Mutations in a minibinder designed against a Moheibacter DUF6438 domain-containing protein

The binder covered a surface of strands and loops on a DUF6438 domain-containing protein from Moheibacter, including the stretch near the N-terminus of the chain shown. The binder itself had 89 residues and faced the target mostly with its strands. Every structure and binding effect described here was computed, not measured.

Target sequence: MKRYVTLLIYMMTFGTFISCGTNKTNDSNAENKYKIERIEYFTSACFGTCPQFKIEIEKDRKAVYTAVRFNFSQDFDSQSPEGIFTGKINEQDYNLILKKLNDMDFPVLQDRYKVDYTDAQTGNLKITYNGGQVKSITDYGMRGTPELQEVYELFLELRESQDWVNK

Starting binder sequence: EKIMKIIEFKIEFSDGEIYDVIVDYENSKLYELLKIYAKKNDEVVLRAIWFPVLGEPPFLQVEFSDEEYAEKITEEDIKNLIEEVKKYV

Backbone model:
């Protein structure tokens, strides 16, 4: 059986990073530990009919859902983008996403994850928090951590669960 | 309006070998999508997805058929492949 190897190349200019040097408090309940201001999640193409979409959520829960390919049709000849929608993420789903992100301590996660098999989709999660700090996670295979997987599934479900309006 | 075309050319990588390249190019108002296949002996040994997201840095995903090719084909080879593909789009 052939084993495929995946290489992700992220083409960026020489970047900067922000380091936070000290922890001090014995904080055992970390709900809203981070003030999340914006969440962006998008999925890559794959070599099949994987849903390609982007959802961007602001801190007031206003959101944009861009359905690129394979969200509503499996036809390779279908219109692209399939649609651009606006909405407001319901409070229950939004608060669940925030809680899961805070509980996993998202800033300490790896910036990149990958699986060892091929023909997988990449999930990209970008979180703006604490007055403009940014955490970006690129996850080939969307298997980074179990907690991340739960968040990816929530975003996939948002496509169908919110009162989206075609722009 | 969606634009689709197939691009074909040959490229030499740093291993000194010649590869046949096929690119399945798709362009719409908001997105470009490139599926790139490099072939040796009629078998796909490398395939890549280049999906520039509007307002984001370019995203590139590369898959090799096996570890031998993953070791032979360098990151520089892949950058050169992308630069060559850009000449046709």
């Amino acid at each position: 059986m052939k084993r495929y190897v995946t290489l992700l190349i992220y083409m960026m200019t020489f970047g900067t990073f922000i380091s936070c040097g000290t922890n001090k408090t014995n904080d055992s309940n970390a709900e809203n530990k981070y003030k999340i201001e914006r969440i962006e999640y998008f999925t890559s193409a794959c070599f099949g009919t994987c849903p390609q979409f982007k959802i961007e959520i602001e801190k007031d829960r206003k959101a944009v859902y861009t359905a690129v390919r394979f969200n509503f049709s499996q036809d390779f000849d279908s219109q692209s983008p399939e649609g651009i929608f606006t909405g407001k993420i319901n409070e229950q789903d939004y608060n669940l996403i925030l809680k899961k992100l805070n509980d996993m301590d998202f800033p300490v996660l790896q910036d990149r994850y990958k699986v060892d098999y091929t023909d997988a989709q990449t999930g990209n999660l970008k979180i703006t928090y604490n007055g403009g700090q940014v955490k970006s996670i690129t996850d080939y295979g969307m298997r980074g951590t179990p907690e991340l997987q739960e968040v990816y599934e929530l975003f996939l479900e948002l496509r169908e669960s919110q009162d989206w309006v075609n722009k | 309006e969606k634009i689709m075309k197939i691009i074909e050319f040959k490229i030499e990588f740093s291993d000194g070998e010649i590869y046949d390249v096929i690119v399945d190019y798709e362009n719409s108002k908001l997105y470009e999508l490139l599926k790139i296949y490099a072939k040796k002996n009629d078998e796909v040994v490398l395939r890549a997805i280049w999906f520039p997201v509007l307002g984001e840095p370019p995203f590139l995903q590369v898959e090799f058929s096996d570890e031998e090719y993953a070791e032979k084909i360098t990151e520089e080879d892949i950058k050169n492949l992308i630069e060559e593909v850009k000449k046709y789009v």

Mutations were all in the binder. Each mutant was made from, and compared with, the baseline, meaning the best design up to that point.

Val62Ile + Glu67Lys altered a fifth-strand valine that grazed target Val5, Thr6 and Leu7, and a helix glutamate that just reached Val5. Predicted affinity was lower, and the mutant could not be placed reliably. Isoleucine may have crowded the neighbouring target strand, though the charge reversal could equally have been responsible.

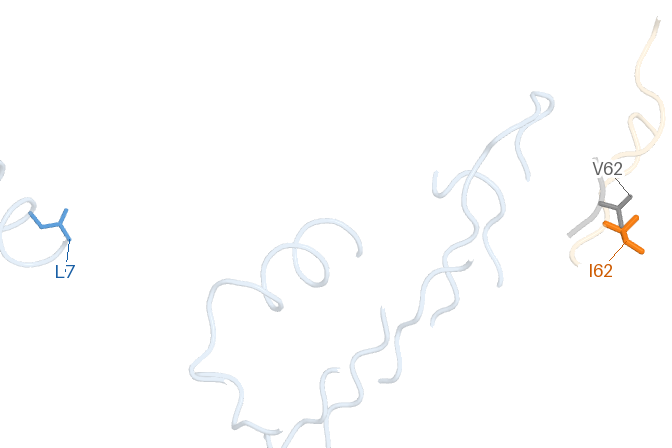
Val62Ile beside target Leu7, with the old side chain in gray, the new one in orange and target residues in blue. Dashes in these pictures mark polar contacts in a single prediction; some don't hold up in repeat predictions, and the text doesn't count them.

Pro58Glu replaced a loop proline that had no persistent contact with the target. It was predicted to be harmful, leaving the binding mode uncertain. Contacts did not explain this, but proline restricts the backbone and may have held the loop in a useful shape.

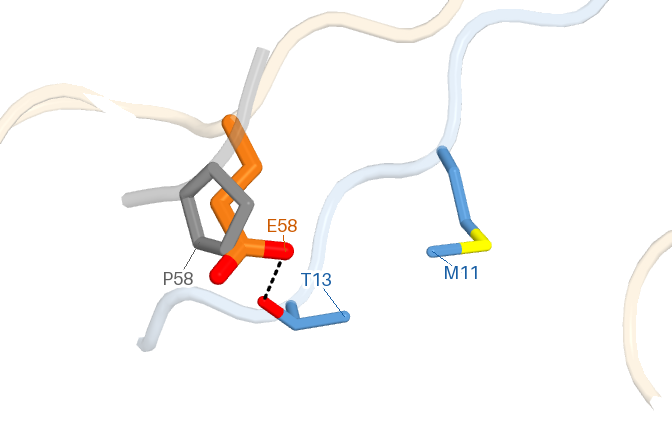
Pro58Glu with target Met11 and Thr13.

Val53Phe enlarged a fourth-strand residue resting against target Phe42. The modelled interface improved, and this mutant became the baseline. The ring kept Phe42 and also reached target Lys54 and Val68. The added nonpolar contact probably outweighed the loss of a salt bridge between binder Arg47 and target Asp119.

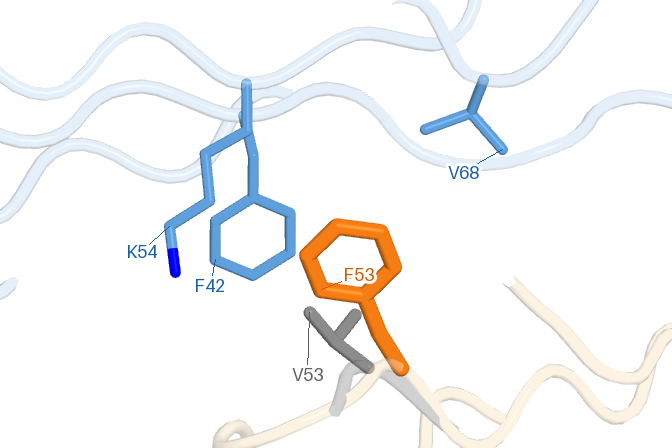
Val53Phe among target Phe42, Lys54 and Val68.

Glu43Asp + Pro58Leu + Phe64Leu changed a fourth-strand glutamate with no lasting contact, the proline, now brushing target Tyr10 and Met11, and a fifth-strand phenylalanine lightly touching target Tyr4 and Val5. The set was predicted to destabilize the complex greatly, and no dependable pose emerged. Losing the proline again was one plausible cause.

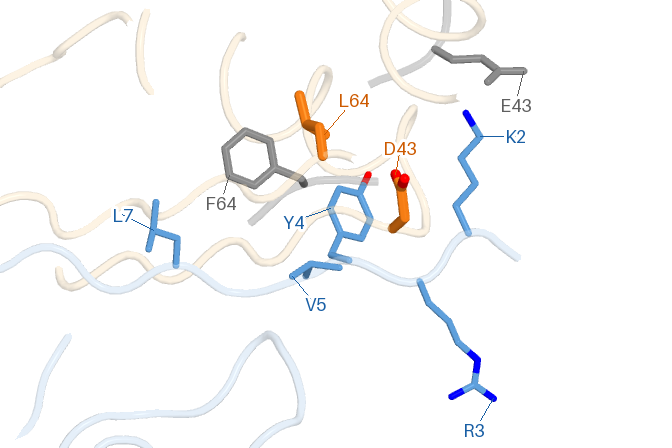
Phe64Leu and Glu43Asp, overlaid on the baseline pose, with target Lys2, Arg3, Tyr4, Val5 and Leu7.

In Leu33Ile + Arg47Lys + Phe59Tyr, the original strand residues lay against target Arg69, Phe47, and Ser44 with Thr122, respectively. Predicted affinity was much lower, with no trustworthy arrangement of the chains. Although conservative, the mutations moved a branch point, removed a flat guanidinium group and added a hydroxyl, any of which might have spoiled a close fit.

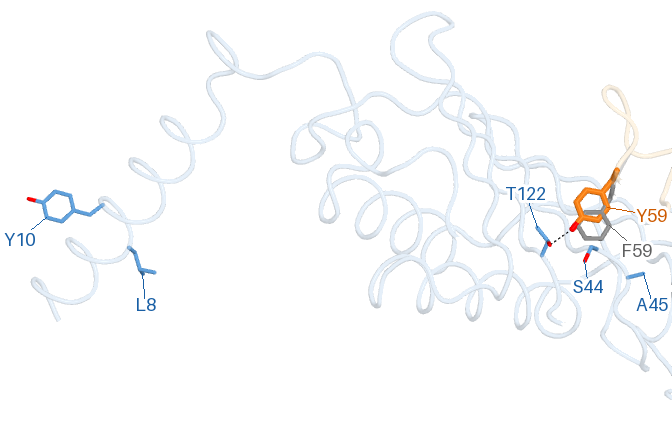
Phe59Tyr near target Leu8, Tyr10, Ser44, Ala45 and Thr122.

Ala48Val + Pro58Glu combined a change at a fourth-strand alanine skimming target Phe47 with removal of the proline near Tyr10 and Met11. The pair was predicted to weaken binding sharply, and its placement was unresolved. Pro58Glu had been unfavorable alone, so the valine was not necessarily at fault.

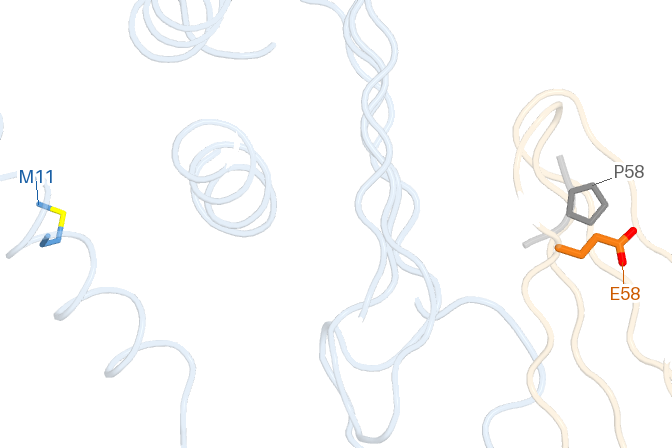
Pro58Glu next to target Met11.

Phe53Tyr + Leu60Ser affected the ring contacting target Phe42, Lys54 and Val68, and a fifth-strand leucine whose backbone hydrogen-bonded to that of target Ile9. The modelled interface deteriorated severely, and the complex was poorly defined. Serine can make the same backbone bond, but it favors strands less and offers little nonpolar surface, which may have loosened the pairing. The tyrosine's share was unknown.

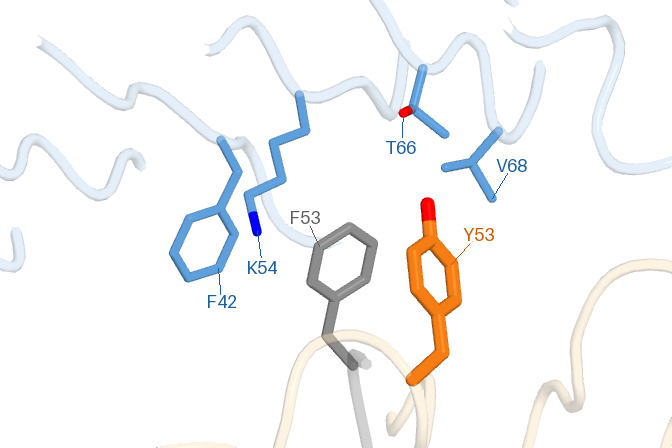
Phe53Tyr with target Phe42, Lys54, Thr66 and Val68.

Ile49Asp + Leu54Arg put charges in place of a fourth-strand isoleucine nestled against target Ala45, Cys46 and Phe47, and a loop leucine at the edge of target Lys54. This was predicted to be very harmful, and no credible pose was found. Aspartate would be costly to bury against that nonpolar loop, and arginine may have repelled the lysine.

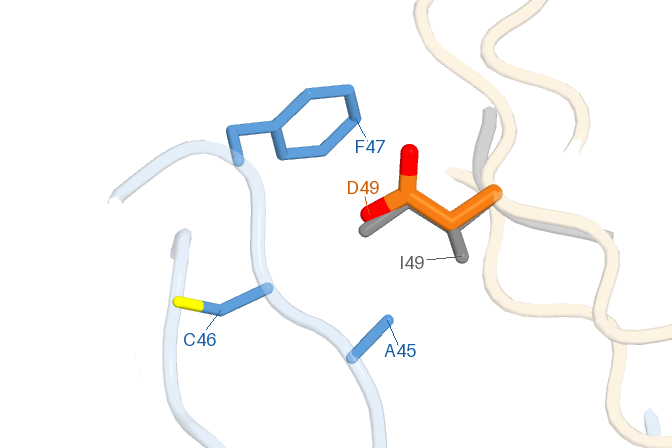
Ile49Asp, overlaid on the baseline pose, against target Ala45, Cys46 and Phe47.

Phe51Asn + Phe53Val + Val62Ala replaced a fourth-strand ring in marginal contact with target Ala45 and Gln52, the ring on Phe42, Lys54 and Val68, and the valine beside target residues 5 to 7. Predicted affinity was much higher, and the mutant became the baseline. Asn51 hydrogen-bonded to Gln52, Ala62 paired with the backbone of Leu7, and the restored Val53 kept only Phe42. Binder Lys35 gained a hydrogen bond to the target Phe47 backbone and Glu56 settled against target Lys54, while Leu30 lost target Pro81. A polar partner for the glutamine and a closer approach of the strands were plausible reasons, but no mutation could be credited alone.

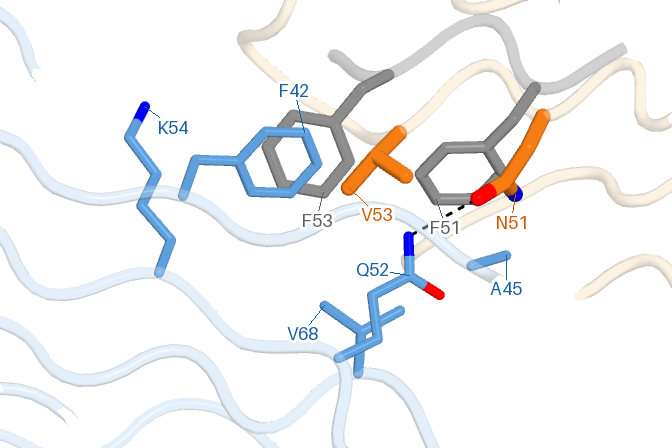
Phe53Val and Phe51Asn with target Phe42, Ala45, Gln52, Lys54 and Val68.

Lys35Ala + Glu63Trp + Glu75Gln removed three charges. Third-strand Lys35 had leaned on and hydrogen-bonded to target Phe47, close to the like-charged Arg69. Fifth-strand Glu63 had touched target Thr118 and bonded to the backbone of Asp119, despite their shared charge, and helical Glu75 had contacted target Ile9. The combination was predicted to weaken binding. Trp63 reached Phe47, Thr118, Asp119 and Tyr140, hydrogen-bonding to the last, while Ala35 scarcely met Phe47 and Gln75 shifted to Leu8. Binder Val53 gained target Val68, but Phe59 lost Thr122 and Gln61 lost Leu8. The larger ring apparently did not compensate for these losses and the missing bonds to the target backbone.

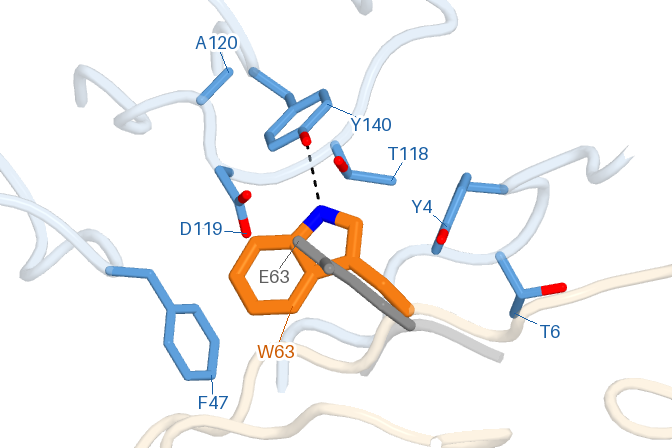
Glu63Trp surrounded by target Tyr4, Thr6, Phe47, Thr118, Asp119, Ala120 and Tyr140.

Ala48Phe + Ser65Asp + Glu67Arg changed the alanine near target Phe47, a loop serine grazing target Arg3 and Tyr4, and a glutamate now salt-bridged to Arg3. The complex was predicted to be strongly destabilized, with no clear binding mode. Arg67 would have turned an attraction into a repulsion, and the ring at 48 may have been too large.

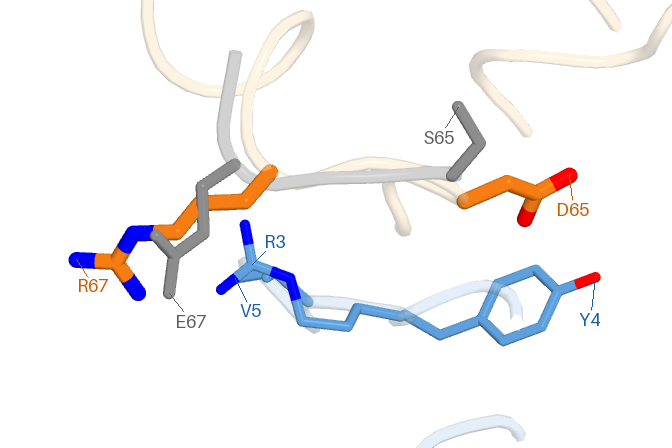
Ser65Asp and Glu67Arg, overlaid on the baseline pose, near target Arg3, Tyr4 and Val5.

Ala48Trp + Phe64Leu altered the same alanine and the phenylalanine, which here paired with the backbone of target Val5 and lay against Leu7. Predicted affinity fell steeply, and the binder's position was indeterminate. Both a large ring at 48 and leucine at 64 had appeared in earlier poor mutants, so crowding and loss of the aromatic side chain remained competing explanations.

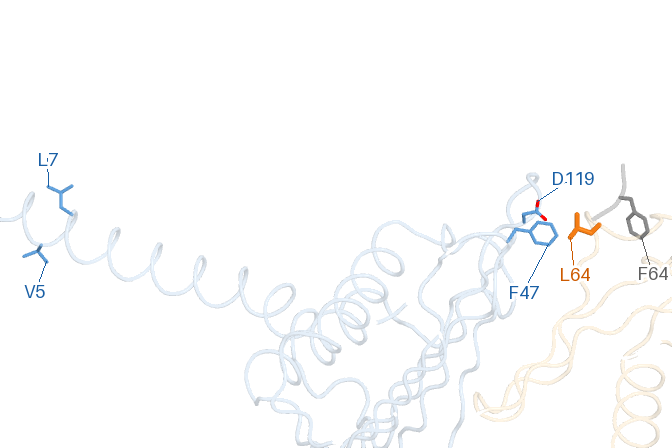
Phe64Leu with target Val5, Leu7, Phe47 and Asp119.

Ala48Val + Pro52Lys changed the alanine bordering target Phe47 and a fourth-strand proline with no regular target contact. The pair was predicted to strengthen binding and was carried into the baseline. Neither residue gained contacts, but binder Val53 reached target Val68 and Pro57 reached Met12. The effect was probably indirect: valine favors strands, and replacing proline restores a backbone NH. The result also suggested that Val48 was tolerable when Pro58 was kept.

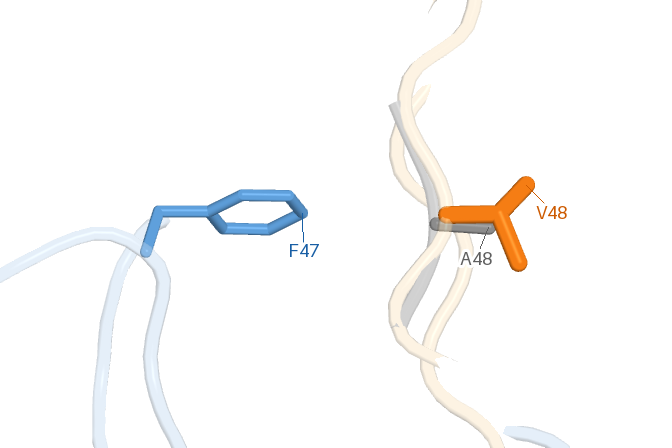
Ala48Val near target Phe47.

Trp50Met + Glu63Gln + Ser65Val involved a fourth-strand tryptophan without sustained target contact, the glutamate touching target Tyr4, Phe47 and Thr118 and bonded to the Asp119 backbone, and the serine skirting target residues 2 to 4. The modelled interface deteriorated. Met50 remained out of contact and Val65 met target Lys2. Gln63 kept Phe47 and Thr118, exchanged Tyr4 for Thr6, and bonded to Tyr140 instead of Asp119. Binder Leu30 gained target Glu82, while Pro57 lost Met12. As with Trp63, losing the Asp119 bond may have mattered.

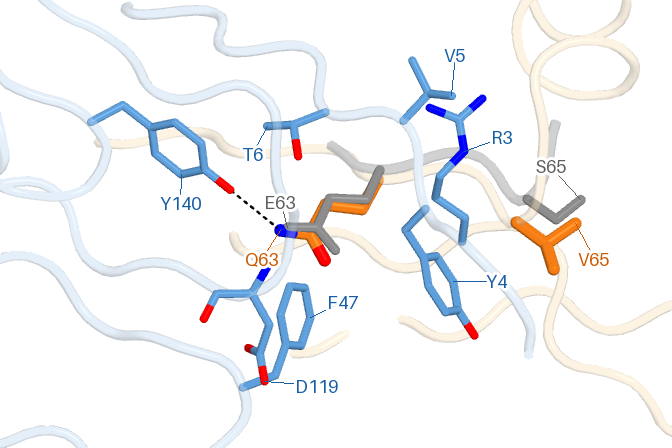
Glu63Gln and Ser65Val with target Arg3, Tyr4, Val5, Thr6, Phe47, Asp119 and Tyr140.

Lys2Gln + Val44Ala + Ala62Thr replaced a loop lysine loosely touching target Phe76, Ser78 and Gln79, a fourth-strand valine just meeting target Lys2 and Tyr4, and the alanine paired with Leu7. The mutations were predicted to be highly harmful, and no convincing complex resulted. Threonine, like valine and isoleucine, branches near the backbone and may have hindered strand pairing, although it was not tested alone.

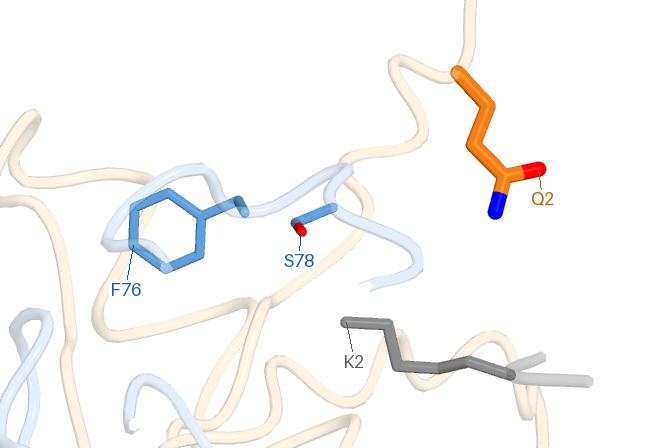
Lys2Gln, overlaid on the baseline pose, beside target Phe76 and Ser78.

The best design carried Ala48Val + Phe51Asn + Pro52Lys + Val62Ala. Its predicted affinity was much higher than that of the starting binder, and its interface was modelled with confidence.

Final binder sequence: EKIMKIIEFKIEFSDGEIYDVIVDYENSKLYELLKIYAKKNDEVVLRVIWNKVLGEPPFLQAEFSDEEYAEKITEEDIKNLIEEVKKYV

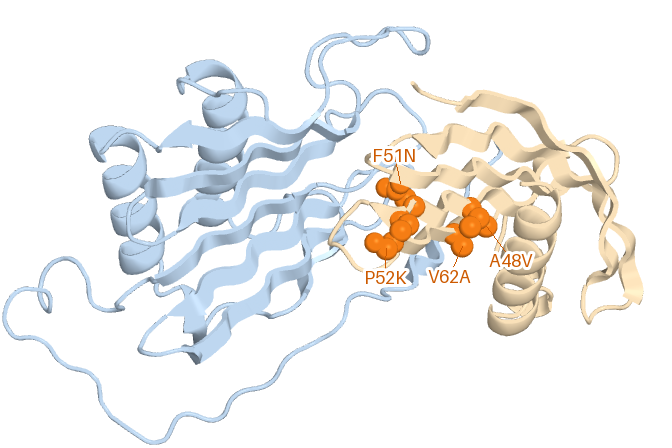
The final complex, with the target in pale blue, the binder in pale orange and side chains that differ from the start as orange spheres.

Overall, the predictions favored a binder strand pairing with target Ile9, Leu7 and Val5 through Leu60, a small Ala62 and an aromatic Phe64. The best design met the target's Ala45 to Phe47 loop with nonpolar Ile49, flanked by Tyr37 and Arg47, and covered target Phe42 and Val68 with Val53, where phenylalanine had also served. Phe59 lay over target Leu8, Ser44 and Thr122. Polar partners completed the interface: Asn51 for target Gln52, Glu63 for the Asp119 backbone, and salt bridges from binder Glu26, Glu43, Arg47 and Glu56 to target Arg69, Lys2, Asp119 and Lys54, respectively. The predictions disfavored replacing Pro58. Less certainly, because these mutations came in combinations, they also disfavored charge at 49, large rings at 48, branched residues at 62, serine at 60, leucine at 64, positive charge at 67 and replacement of Glu63.